# Recognition of a MaoC-like domain by a helical minibinder

A binder that lies across exposed β-strands and loops faces a mixed chemical problem. It must cover nonpolar side chains, replace the water it strips from polar groups, and accommodate charges of both signs. The site examined here, on a MaoC-like domain-containing protein from Hyphomicrobiales, posed this problem to a 94-residue minibinder.

Target sequence: MDEPFGVTLEGLNVSRLFPVTAENVSDFVRLSGDDYEAHTDPDFMARSSFGRLIAHGALLVGYMSAVGTMAIRAAQARGNRDVPVSLGYDRLRFVAPVFFGDTVTASYTIKSVDEARRRSLADVAVVNQHGVTVAVAEHVMKWMNTDAKEG

Starting binder sequence: SEAEKAAQLMLEFAKIIKEFYADLKKAGFIPEDGFNKKNRKILDKGLKKLKKRLKAAADAKGMGDDIDDDVIDRVVRDAYRTQKRKAEEAKAAQ

Folding the sequences together gives this model.
Amino acid sequence: MDEPFGVTLEGLNVSRLFPVTAENVSDFVRLSGDDYEAHTDPDFMARSSFGRLIAHGALLVGYMSAVGTMAIRAAQARGNRDVPVSLGYDRLRFVAPVFFGDTVTASYTIKSVDEARRRSLADVAVVNQHGVTVAVAEHVMKWMNTDAKEG
Amino acid sequence: SEAEKAAQLMLEFAKIIKEFYADLKKAGFIPEDGFNKKNRKILDKGLKKLKKRLKAAADAKGMGDDIDDDVIDRVVRDAYRTQKRKAEEAKAAQ
């Protein structure tokens, strides 16, 4: 017997720690093709206000996605059997740099549930090892009941 | 350049947030006491100051439309949650 959709999401707050290594950023360059000099060229960045190489903002969105999966697992443990579909991130902003060697914590906190639309809205944040917020967003998840009858 | 102004603002945000944590400690925020009335008052006062400083920094760089009140409020809310959790965990560890 499945739990009601909204009950499985109430109070969910999950987080995970991610080391940001030179190797991880190099792998993301290879994976994504995003080889912009901010992530690859130390001499270029030495002349910038940052002074050093920085991780991609998009890498941090990958960490947001990973903690979203943790939230899904927590909902499943509470009896949720829906198929979750990420609809996207609203008002995503990168507000401080992530340097190679930093450690970040991504967090995912259910903010509200729209029962009629079967959507959840979560506050998502990424914070470095010094407590500095580096990214914020809202995540919209749709919780699909895939057992619809065909006729 | 506009790209350098954005980089400078991001570095300034990091500096302001680090100073906020140092100011909390100087004002007597003690996580080991938990999320009690004293710690909450210190945090609330610090968060108001944090918000003002972040807004002033964005405005000073001409980036108030890019890093608007909504973004700043979410950064401040994240700082609140982080310090509340730190106090709760520090007390629980006793």

All structures, and all judgments of whether a mutation strengthened, weakened or maintained binding, were computed rather than measured.

In the starting model, binder helix 1 lay against target Phe50, Val95 and Val132, while helix 3 crossed a surface bearing target Arg91, Asp123 and Thr133. Each step was made from, and compared with, the baseline, meaning the best design up to that point.

## 1. Leu11Gln

Predicted affinity fell with Leu11Gln, and the mutation was dropped. In binder helix 1, leucine had rested against target loop residues Ser49 and Phe50. Glutamine still touched Phe50 and added a hydrogen bond to the Ser49 backbone, but binder Glu4 lost its bond to that backbone, and helix 3 lost packing against target Val95 and Thr133. The amide was probably a poorer neighbour for the aromatic ring.

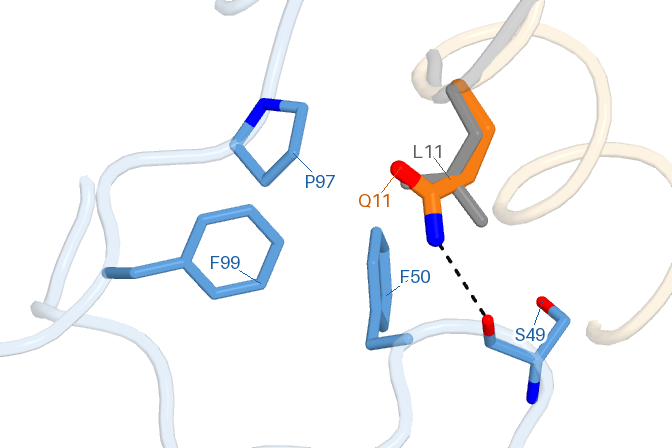
Leu11Gln, with the old side chain in gray, the new one in orange, and target Ser49, Phe50, Pro97 and Phe99 in blue. Only one of the repeated predictions is pictured each time, with dashes for its possible hydrogen bonds; the discussion ignores those that don't recur across predictions.

## 2. Glu4Pro

Glu4Pro left predicted affinity about the same and was not adopted. Glutamate, in the binder's N-terminal loop, had hydrogen-bonded to the side chain and backbone of target Ser49, which proline only grazed. Those bonds apparently contributed little, as is common where water competes for polar groups.

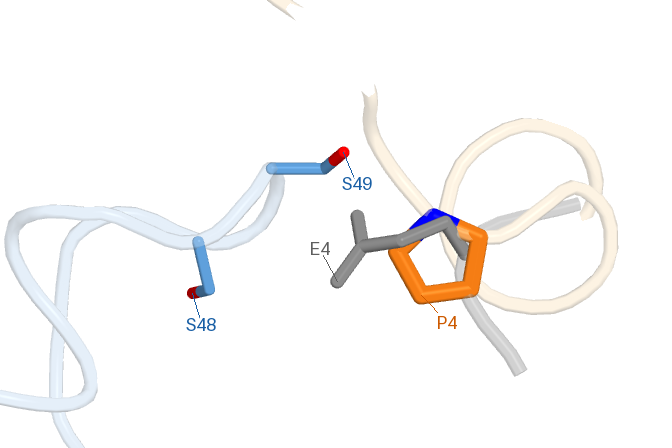
Glu4Pro beside target Ser48 and Ser49.

## 3. Asp70Trp

With Asp70Trp in helix 3, predicted affinity held steady, and the baseline stood. Tryptophan gave up the salt bridge to target Arg91 but lay against that residue and Glu138. Meanwhile, binder Arg74 escaped the like charge of Arg91 and exchanged its backbone hydrogen bond there for bonds to the backbone of target Val124 and Ala137. Gains and losses may have cancelled.

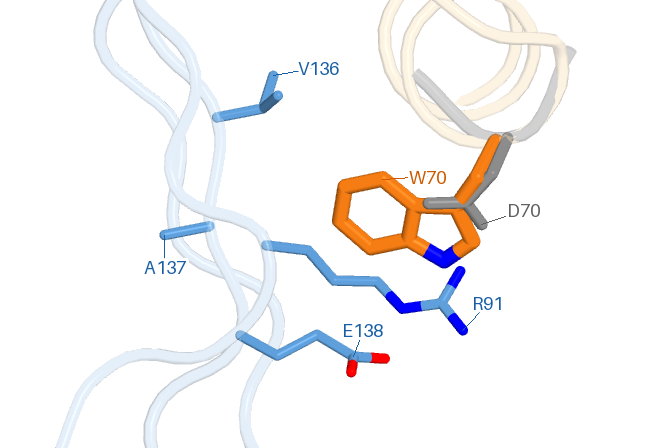
Asp70Trp with target Arg91, Val136, Ala137 and Glu138.

## 4. Glu4Leu

Glu4Leu lowered predicted affinity, so glutamate stayed. Like proline, leucine surrendered the hydrogen bonds to target Ser49 and scarcely reached it, so that loss alone could not explain the fall. Binder Val75 also lost contact with target Val95, but the contacts offered no firm explanation.

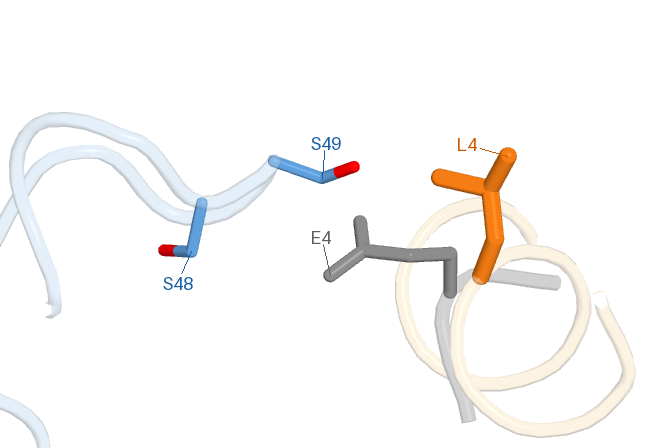
Glu4Leu near target Ser48 and Ser49.

## 5. Arg74Trp

Predicted affinity fell sharply with Arg74Trp, which was rejected. This helix 3 arginine had touched target Arg91 and Val136 and bonded to the Arg91 backbone, despite their like charges. Tryptophan lay instead on target Asp123, Val136 and Ala137, while binder Glu4, Asp70 and Val75 all lost interactions. The large, rigid indole may have disturbed the seating of the binder.

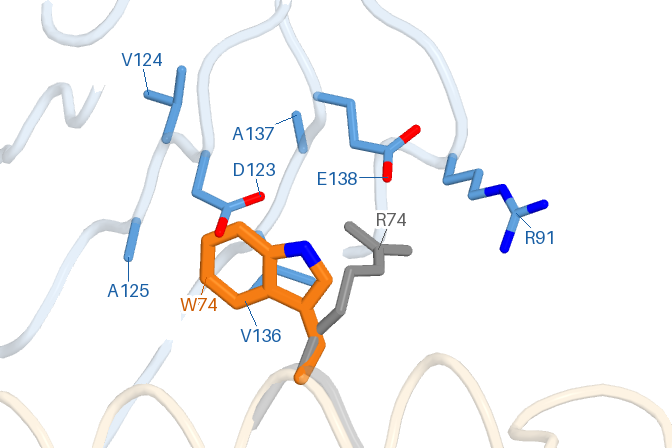
Arg74Trp among target Arg91, Asp123, Val136, Ala137 and their neighbours.

## 6. Ala79Gln

Predicted affinity rose with Ala79Gln, which entered the baseline. Alanine at this helix 3 position had made no persistent contact with the target. The longer glutamine hydrogen-bonded to target Thr133 and the backbone of Gly131. The gain plausibly came from reaching this loop with a neutral amide while sacrificing no existing contact.

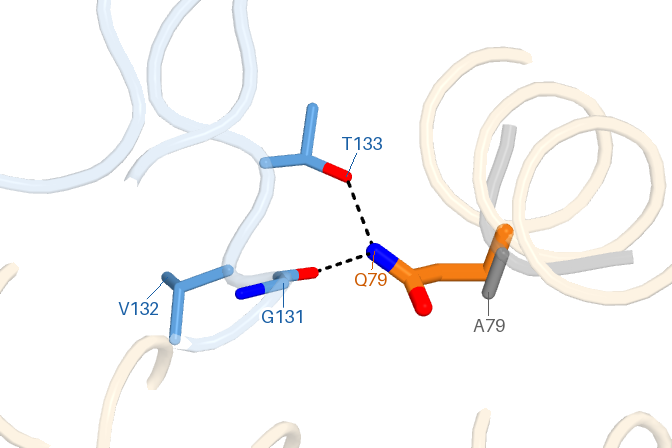
Ala79Gln beside target Gly131, Val132 and Thr133.

## 7. Leu11Phe

Leu11Phe brought a fall in predicted affinity and was set aside. Phenylalanine preserved leucine's contacts with target Ser49 and Phe50 and extended to Phe99, so no lost contact accounted for the result. A flat ring may have fitted this space less comfortably than a branched aliphatic chain.

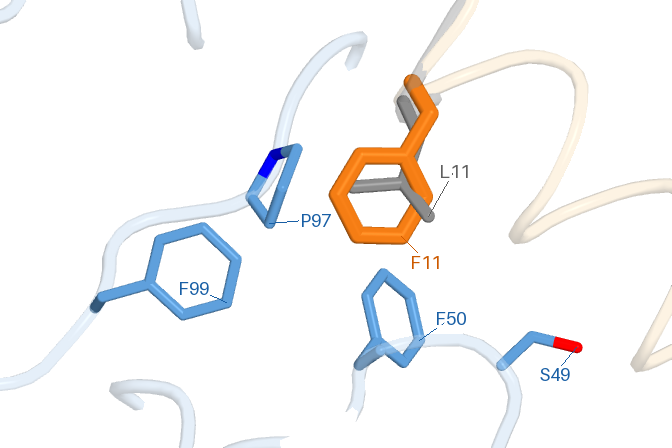
Leu11Phe with target Ser49, Phe50, Pro97 and Phe99.

## 8. Asp78Ser

Asp78Ser raised predicted affinity and was carried forward. In helix 3, aspartate had pressed against target Ala125 and Thr133 and hydrogen-bonded to the latter. Serine left Ala125 but kept the packing and hydrogen bond at Thr133, probably at a lower cost in dehydration than a carboxylate pays.

Nearby rearrangements may also have mattered. Salt bridges formed from binder Asp68 to target Arg91 and from binder Arg74 to target Glu138, although Arg74 lost its bond to the Arg91 backbone and approached the positive charge of target Lys111.

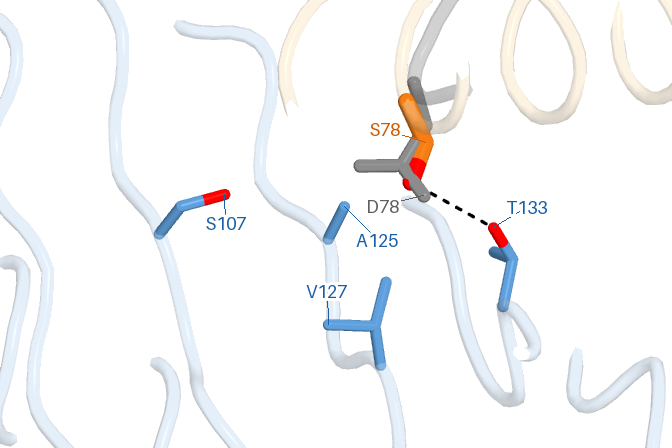
Asp78Ser with target Ser107, Ala125, Val127 and Thr133.

## 9. Leu11Tyr

With Leu11Tyr, predicted affinity fell, and leucine was retained. Tyrosine touched target Phe50 and Phe99 and bonded to the Phe50 backbone, but gave up leucine's packing against Ser49. Binder Glu4 also lost a hydrogen bond to Ser49, and binder Ser78 its packing against target Thr133. Taken with glutamine and phenylalanine, this suggested that leucine's shape and nonpolar character mattered more than additional contacts.

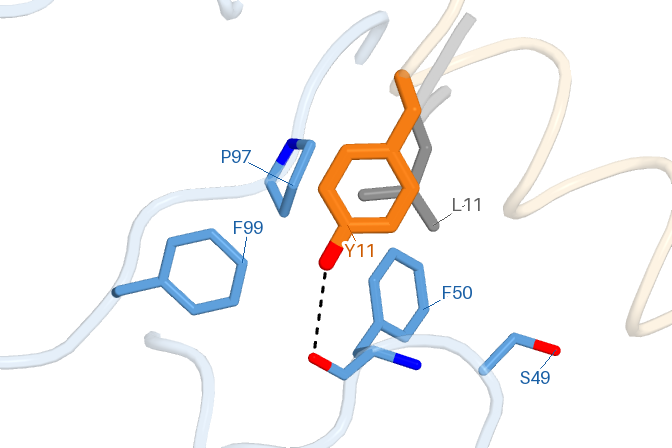
Leu11Tyr beside target Ser49, Phe50, Pro97 and Phe99.

## 10. Gln79Ala

The reversion Gln79Ala left predicted affinity essentially unchanged, and Gln79 remained in the baseline. Alanine lost the hydrogen bonds to target Gly131 and Thr133, merely brushing the latter. The salt bridges gained in step 8 disappeared too, but binder Arg74 recovered its bond to the target Arg91 backbone and moved clear of Lys111. This may have compensated, or glutamine may have mattered less once Ser78 was present.

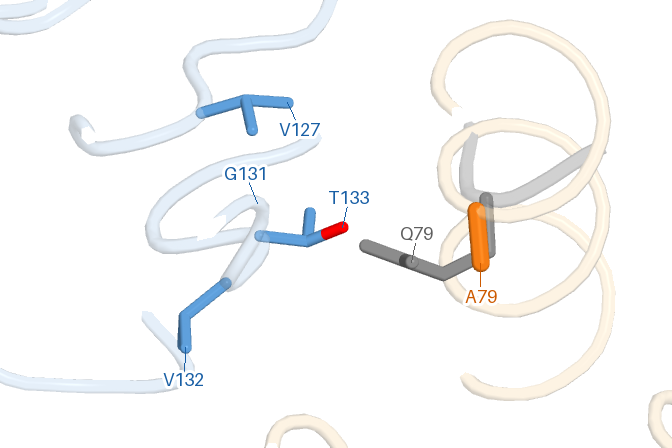
Gln79Ala with target Val127, Gly131, Val132 and Thr133.

## 11. Arg77Leu

Arg77Leu made no appreciable difference to predicted affinity and was not kept. The helix 3 arginine had formed a salt bridge with target Asp123 while sitting near target Lys111, whereas leucine made only glancing contact with Asp123. Removing an attraction together with a repulsion probably left the balance intact.

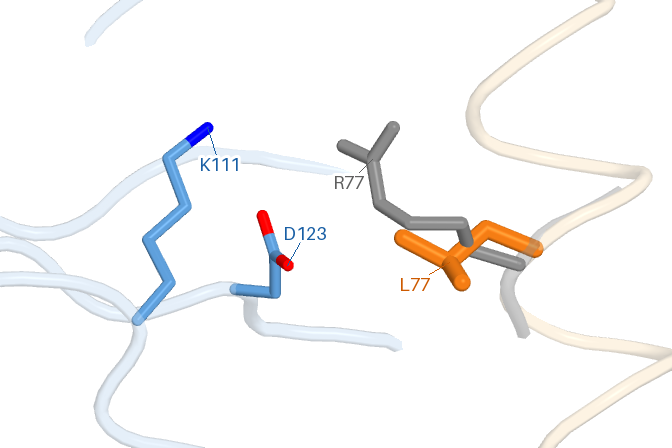
Arg77Leu near target Lys111 and Asp123.

## 12. Arg81Pro

Predicted affinity fell on introducing Arg81Pro, which was discarded. Arginine had lain against target Thr109 and Asp123 and paired with the latter's charge. Proline made no lasting contact, and binder Ser78 lost its packing on target Thr133. Because proline lacks a backbone amide hydrogen, it may also have distorted helix 3, an effect this step could not separate from the lost contacts.

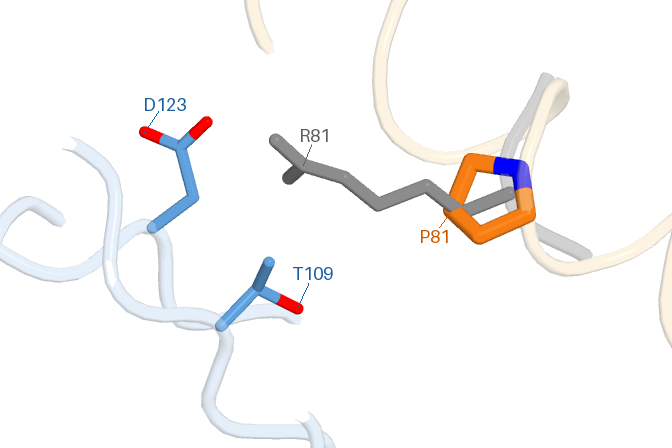
Arg81Pro with target Thr109 and Asp123.

## 13. Ile17Gln and Arg74Leu

Ile17Gln and Arg74Leu, made together, raised predicted affinity, and both joined the baseline. In helix 1, glutamine kept isoleucine's contact with target Val132, extended to Thr133 and hydrogen-bonded to its backbone. In helix 3, Leu74 left target Arg91 and settled against Asp123, Val136, Ala137 and Glu138, ending the repulsion from Lys111. Binder Arg77 took over the salt bridge to Glu138.

The rise came even though binder Asp68 and Asp70 lost their salt bridges to target Arg91, and binder Val75 left target Val95. The new backbone bond and the altered packing were both plausible causes, but neither mutation was tested alone.

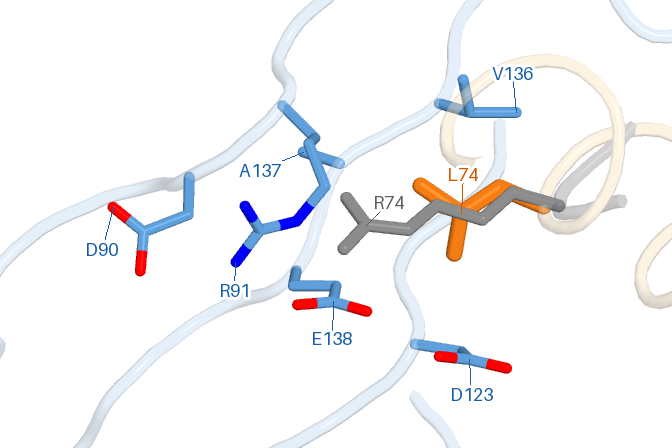
Arg74Leu among target Arg91, Asp123, Val136, Ala137 and Glu138.

## 14. Leu74His

Predicted affinity stayed level with Leu74His, so leucine remained. Histidine kept the contacts with target Asp123, Val136 and Ala137 but not Glu138. Binder Val75 lost contact with Val136, and binder Arg77 its salt bridge to Glu138. Tryptophan had touched the same residues as histidine, on an earlier baseline, which suggested that its penalty arose from bulk more than aromaticity.

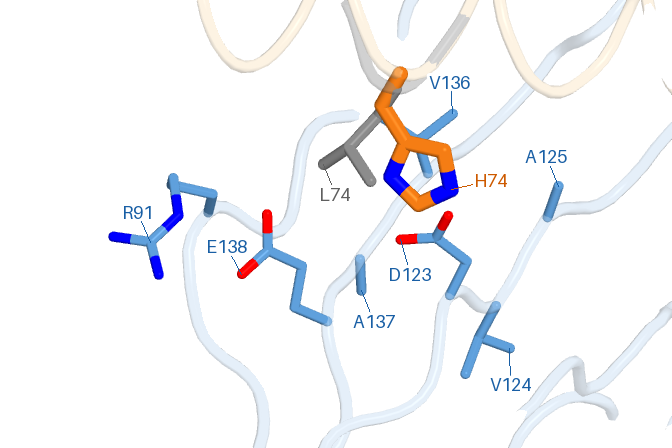
Leu74His with target Arg91, Asp123, Val136, Ala137 and Glu138.

## 15. Val71Ile

Val71Ile preserved predicted affinity and was not adopted. In helix 3, valine had leaned on target Arg93, and isoleucine reached Arg91 as well. An extra methylene against these flexible side chains apparently offered little.

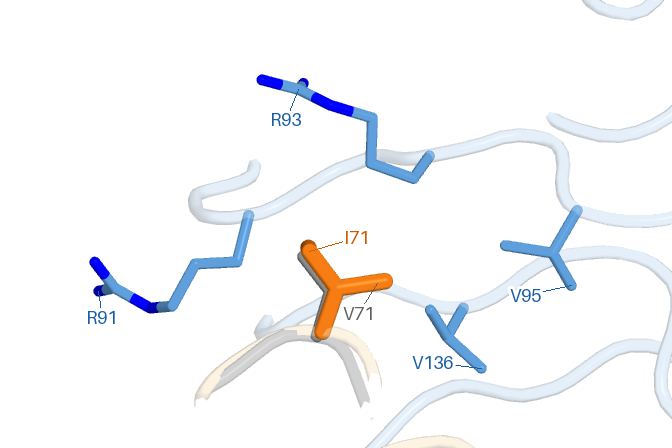
Val71Ile beside target Arg91, Arg93, Val95 and Val136.

## The resulting design and the preferences of the site

The best design was the baseline from step 13, carrying Ile17Gln, Arg74Leu, Asp78Ser and Ala79Gln. Its predicted affinity was far above that of the start, and its interface was modelled with confidence.

Final binder sequence: SEAEKAAQLMLEFAKIQKEFYADLKKAGFIPEDGFNKKNRKILDKGLKKLKKRLKAAADAKGMGDDIDDDVIDLVVRSQYRTQKRKAEEAKAAQ

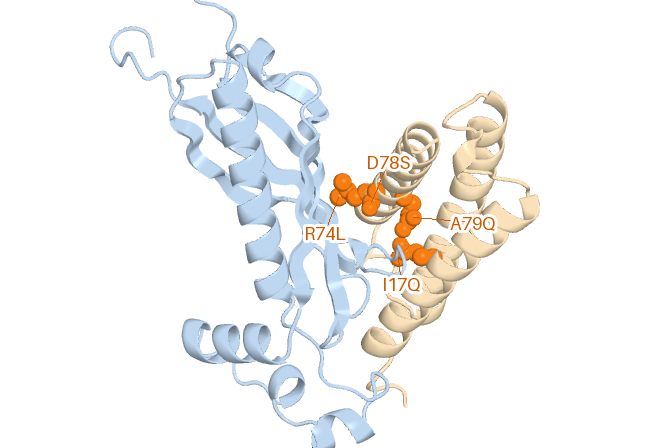
The whole final complex, with the target in pale blue, the binder in pale orange, and side chains that differ from the start as orange spheres.

On helix 1, the predictions favored leucine at position 11, against target Phe50. Binder Ala7, Met10 and Phe13 completed the nonpolar cover over target Phe50 and Val95 to Pro97, while binder Lys18 and Tyr21 met the loop around target Gly131, though none of these was varied.

At target Gly131 to Thr133, the predictions favored neutral hydrogen-bonding partners: a small serine at binder position 78 and glutamines at 17 and 79. Support for Gln17 came only in combination with Leu74, and the benefit of Gln79 depended on its background. Binder position 74 suited a medium-sized leucine or histidine over target Val136 and Ala137, and binder Arg81 supplied a counter-charge to target Asp123. Binder positions 70, 71 and 77 tolerated the replacements tried.

The predictions disfavored tryptophan at binder position 74 most strongly, and also argued against glutamine or the tested aromatics at 11, leucine at 4, aspartate at 78 and proline at 81.